# Fitting a nanobody to a strand edge and an acidic patch

How does one binder satisfy a cluster of negative charges, a few greasy side chains and the backbone of a β-strand all at once? Polar groups need new partners when they give up water, while hydrophobic groups need a matching shape. This site on UPF0235 protein JSS10_06380, from the PVC group, poses both problems.

The target sequence is: MILTVKVVPRARKNEIAGYENGILKVRLKAVPEKGQANEELIDFLAEELELPKSSLTLVRGRTGRLKHVKIEGLDETQFLKRYV

The starting nanobody is: QVQLQESGGGLVQAGGSLRLSCAASERIFRRYNMGWFRQGPGKEREFAAAINRRDGSTYYADSVKGRFTISRDNDKNTVYLQMNSLKPDDTAVYYCAAARLFLVSRVGSPEAYRYWGQGTQVTVSS

Residues are numbered sequentially along each chain, not by an antibody scheme. Every structure and every shift in binding here comes from computation, not experiment.

The target's glutamates E47, E48 and E50 cluster around the end of a helix, facing arginines from the nanobody's three binding loops, CDR1, CDR2 and CDR3. CDR3 also pairs with the target's strand at I16 and A17 and leans on its Y83. Each step mutates the running best, which at first is the starting nanobody.

## CDR1 and the acidic patch

What does R31N do in CDR1? It scores far below the start. R31 forms a salt bridge with the target's E50, whereas the mutant has no reliably modelled binding position. A small, neutral amide may offer that glutamate too little.

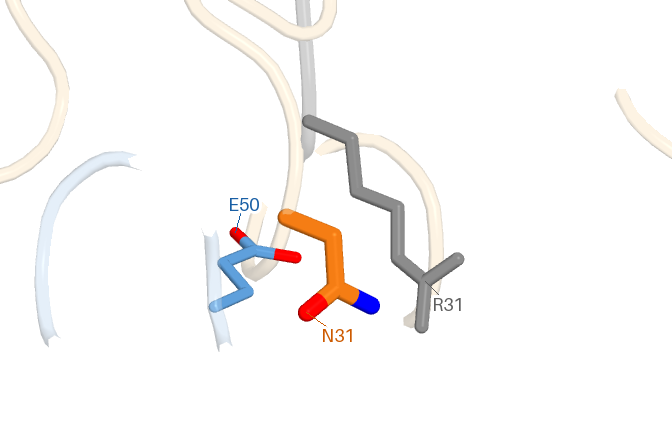
R31N beside the target's E50, with the old side chain gray, the new one orange and target residues blue. The close-ups each come from a single predicted structure, whose polar contacts are dashed; the text counts only contacts that most of the models share.

## CDR2 and CDR3 across helix and strand

How does R53H/L101F fare? The pair is predicted to diminish binding greatly. In CDR2, R53 only grazes the target's E47 and E48, while L101 in CDR3 nestles against the target's I16 and Y83. The mutant's placement is uncertain. A rigid phenyl ring might crowd the space that leucine fills, but either mutation could be responsible.

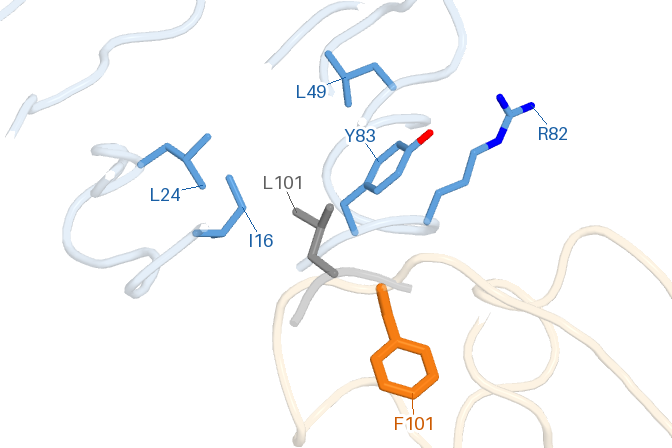
L101F among the target's I16, L49 and Y83.

What about V104Y/S105V, further along CDR3? This also scores far below the start. V104 rests on the target's E15 and makes backbone hydrogen bonds with its I16 and A17, and S105 bonds to that alanine's backbone too. No dependable complex emerges for the mutant. Added bulk or the lost serine hydroxyl could upset the strand pairing.

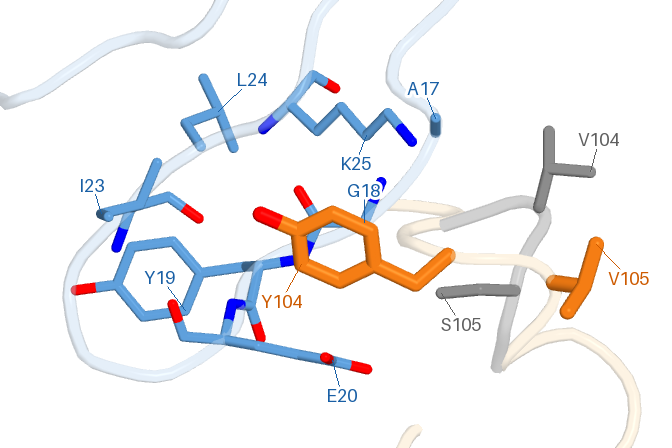
V104Y/S105V laid onto the earlier design's pose, near the target's A17, G18 and Y19.

Where does L101V/L103S land? Far below the start. Both CDR3 leucines touch the target's I16, with L101 also reaching its Y83 and L103 its G18. Shortening one and making the other polar plausibly strips away hydrophobic cover, though the new contacts cannot be established.

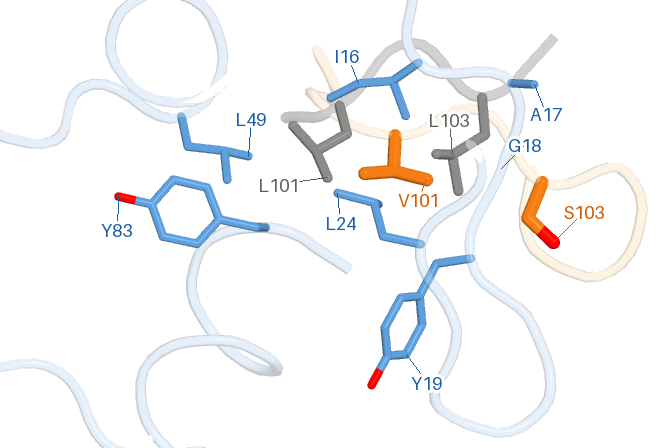
L101V/L103S near the target's I16, G18 and Y83.

What happens with R53P/S57Y in CDR2? Predicted binding diminishes sharply, and the nanobody has no clear position on the target. Beforehand, R53 brushes the acidic helix and S57 hydrogen-bonds to the target's K13. Proline may distort the loop, or tyrosine may hold its hydroxyl too far out to replace serine's.

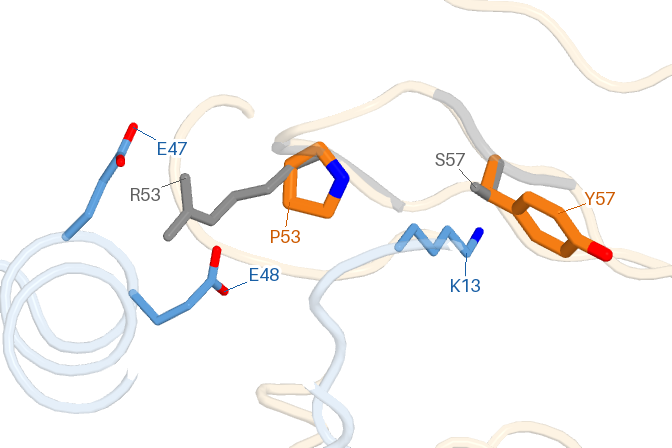
R53P/S57Y laid onto the earlier design's pose, with the target's K13, E47 and E48.

Does D55E/V104A change the picture? It scores far below the start, with no trustworthy arrangement to inspect. D55 in CDR2 originally forms a salt bridge with the target's K13, and glutamate keeps the charge but adds a carbon. Alanine keeps V104's backbone but offers less surface to the target's E15. The two effects cannot be separated.

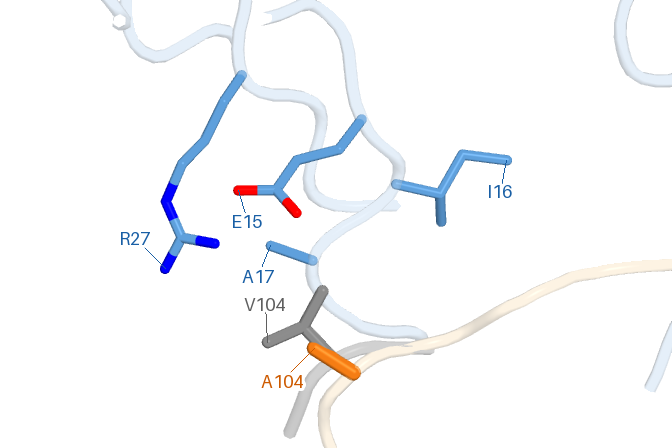
V104A beside the target's E15, I16 and A17.

What does R54N do on its own? It is predicted to diminish binding by a wide margin. This CDR2 arginine lies against the target's F44, E47 and E48 and forms a salt bridge with E48. Asparagine has neither the reach nor the charge, which may be why the mutant finds no convincing fit.

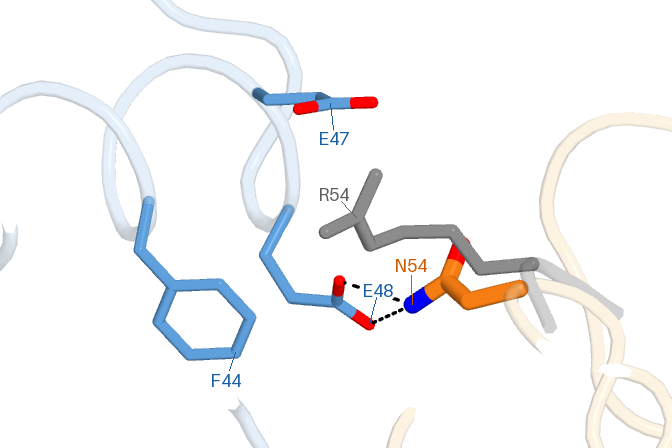
R54N facing the target's F44, E47 and E48.

And L103A, in CDR3? It scores about level with the start, which remains the running best. Alanine keeps leucine's contact with the target's G18 but loses the one with its I16, and the nanobody's V104 drops a backbone hydrogen bond to the target's A17. Those particular contacts appear dispensable.

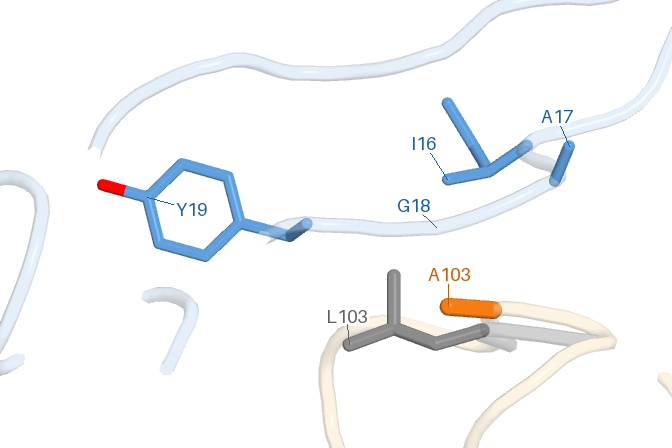
L103A along the target's strand from I16 to Y19.

What comes of R30E/V104R? The design scores far below the start and cannot be placed with confidence. R30 in CDR1 has no lasting target contact, although reversing its charge could be unfavorable near an acidic surface. At nanobody position 104, a long, charged arginine may suit the strand pairing less well than compact valine. Neither explanation is tested alone.

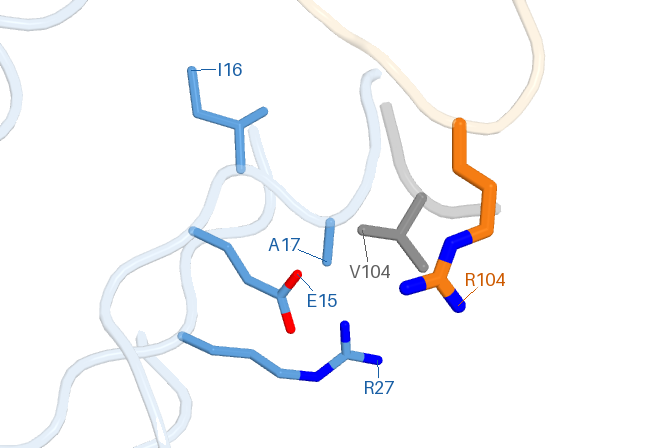
V104R near the target's E15, I16, A17 and R27.

## CDR2 against the helix

How does R54E compare? Predicted binding diminishes steeply. The mutation puts a negative charge where arginine pairs with the target's E48, next to its E47. Repulsion is a reasonable inference, though the modelled complex is too uncertain to show it.

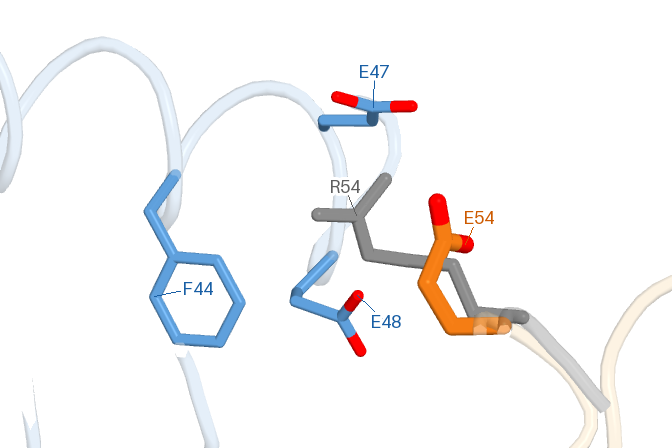
R54E laid onto the earlier design's pose, against the target's F44, E47 and E48.

What about R54K? Lysine also scores far below the start, again without a well-defined binding position. Since it keeps the positive charge, charge alone seems insufficient. Arginine's flat guanidinium group can donate several hydrogen bonds and lie against neighboring side chains, a combination that asparagine, glutamate and lysine probably cannot reproduce on this helix.

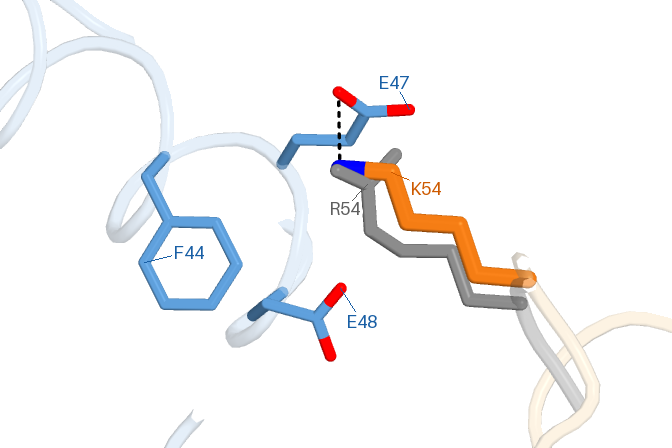
R54K beside the target's F44, E47 and E48.

## Around the edges of the site

What follows from F102S in CDR3? It is predicted to diminish binding severely, leaving no credible model of the complex. F102 makes only glancing contact with the target's I16, so the contacts do not explain the result. The ring may instead support the shape of its own loop.

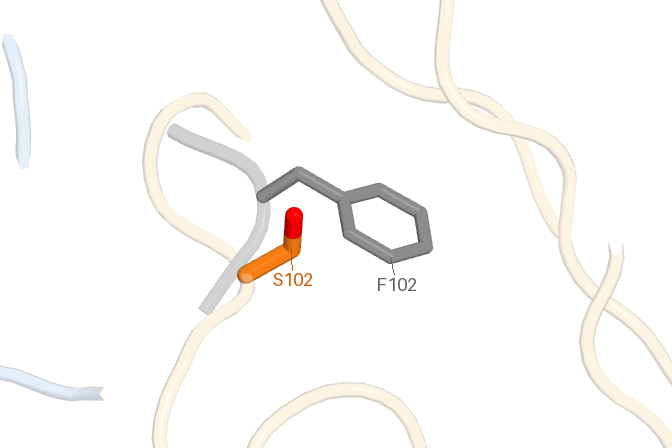
F102S laid onto the earlier design's pose, with no target residue close enough to draw.

How does R31H fare in CDR1? It scores above the start and becomes the running best. Arginine's salt bridge with the target's E50 gives way to a histidine that both hydrogen-bonds to that glutamate and rests against it. The nanobody's R53 now also presses on E50 and forms a salt bridge with it, while its R100 loses a hydrogen bond to the target's E48 backbone.

The ring may provide a surface that asparagine lacks, while leaving room for another arginine to supply the charge.

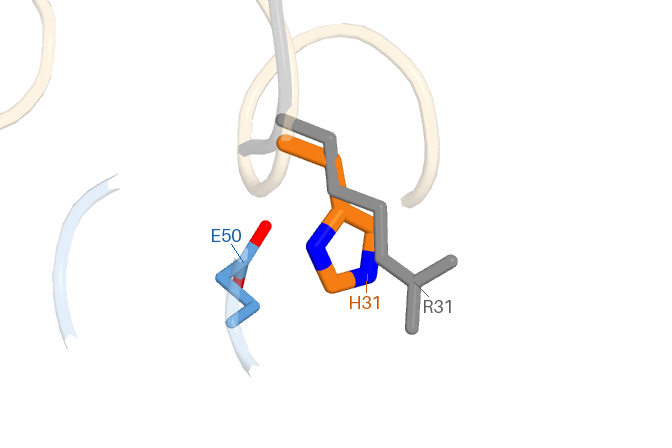
R31H next to the target's E50.

With H31 carried forward, what does Y59F/V104W do? It scores far below the running best, and its contacts are unresolved. Y59 in CDR2 hydrogen-bonds to the target's E15 in the running best, and V104 sits against the same residue. Phenylalanine removes the hydroxyl, while tryptophan adds considerable bulk beside the paired strand. Either could account for the drop.

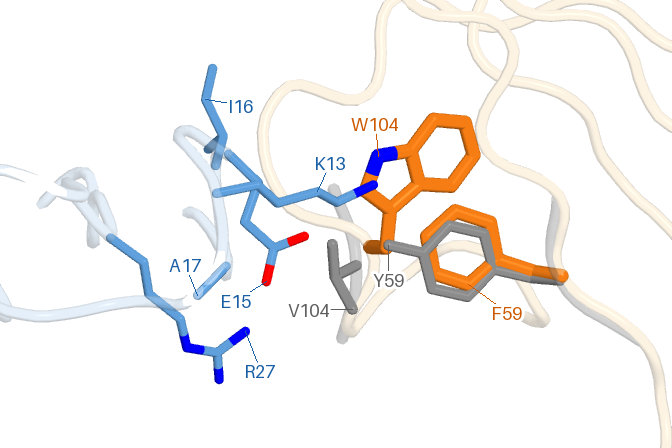
Y59F/V104W laid onto the earlier design's pose, near the target's K13, E15 and I16.

What is the effect of R114K, near the end of CDR3? It is predicted to diminish binding and is not kept. Arginine hydrogen-bonds to the backbone of the target's K81, and lysine reaches the backbones of both K81 and R82. The nanobody's L101 and V104 even gain contacts with the target's L49 and A17, respectively. These gains leave the decline unexplained: more contacts need not mean a better design.

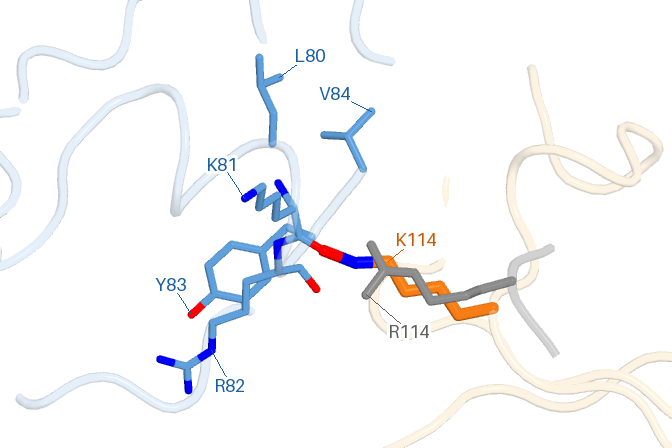
R114K by the target's K81, R82 and Y83.

## The loops over E48 and I16

Where does N52H/F102L come out? It scores above the running best and takes its place. N52 in CDR2 has no consistent partner, but histidine hydrogen-bonds to the target's E48. In CDR3, L102 skims the target's I16 just as phenylalanine does.

Nearby, R54 gains a salt bridge with the target's E47 and loses a hydrogen bond to the target's N14 backbone. The nanobody's L101 picks up the target's L49, while D55 gives up its salt bridge to the target's K13. Closer engagement of the acidic helix is a plausible reason for the gain, but neither mutation can take the credit alone.

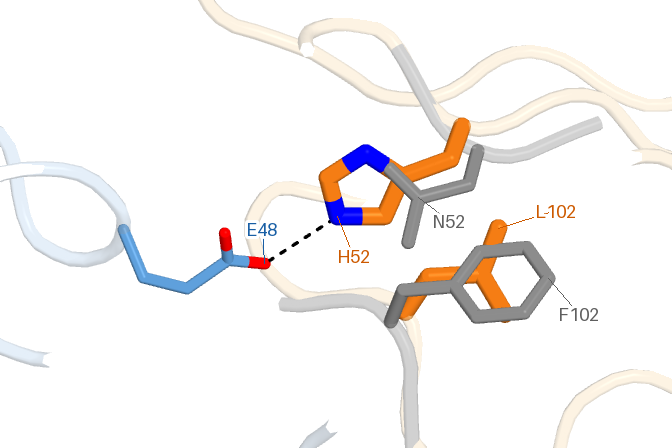
N52H/F102L with the target's E48.

On top of R31H/N52H/F102L, what does L103I do? It is predicted to boost binding greatly and becomes the running best. Isoleucine touches the same target residues as leucine, I16 and G18. The new contacts appear further along CDR3, where R106 now lies against the target's Y19 and hydrogen-bonds to its backbone.

Isoleucine branches next to the backbone and favors extended conformations, so it may help align the loop with the strand. An effect of shape more than size would also fit alanine's level score here.

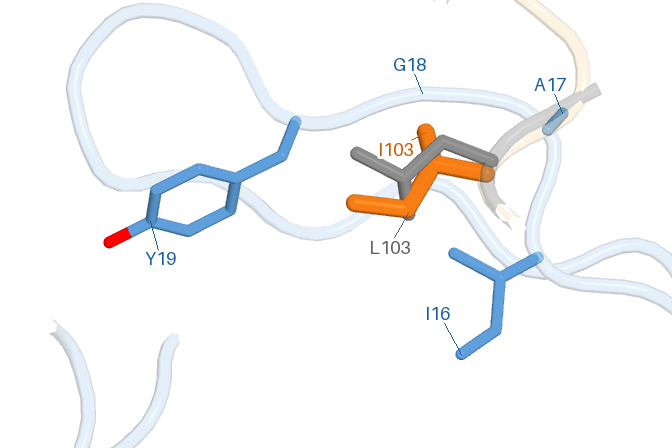
L103I along the target's I16, A17, G18 and Y19.

## What this target wants from a binder

The best design overall carries R31H/N52H/F102L/L103I and scores far above the start, with a confidently predicted interface.

Its sequence is: QVQLQESGGGLVQAGGSLRLSCAASERIFRHYNMGWFRQGPGKEREFAAAIHRRDGSTYYADSVKGRFTISRDNDKNTVYLQMNSLKPDDTAVYYCAAARLLIVSRVGSPEAYRYWGQGTQVTVSS

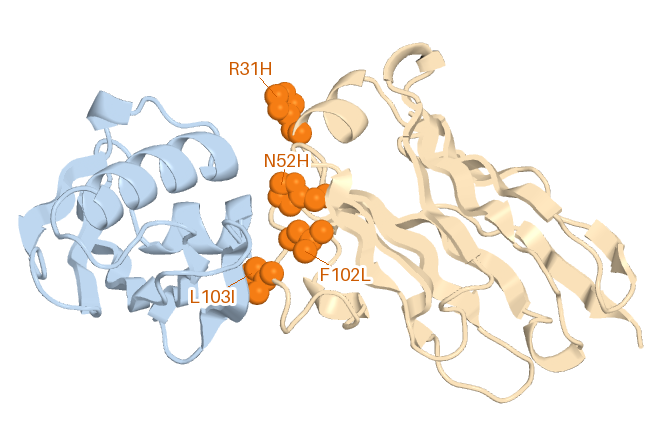
The whole final complex, with the target pale blue, the nanobody pale orange and the side chains that differ from the start as orange spheres.

At the acidic patch, the predictions favor arginines supported by histidines. The nanobody's R54 forms salt bridges with the target's E47 and E48, and its R53 and R100 with the target's E50. H31 and H52 add hydrogen bonds to the same patch. Position 54 appears to need arginine specifically, since even lysine scores far below it.

Along the target's strand, they favor aliphatic side chains and intact backbone pairing. The nanobody's L101 spans the target's I16, L49 and Y83, and its β-branched I103 covers the target's I16 and G18. V104 and S105 pair with the strand, and R106 extends the contact to the target's Y19. At the margins, the best design keeps S57 and Y59 bonded to the target's K13, and R114 to the target's K81 backbone.

The predictions argue against asparagine at nanobody position 31, serine at 102, lysine at 114 and replacing R54. Every design that changes L101 or V104 also scores far below the running best. Each of those carries a second mutation, so keeping leucine and valine there is a cautious choice rather than a demonstrated requirement.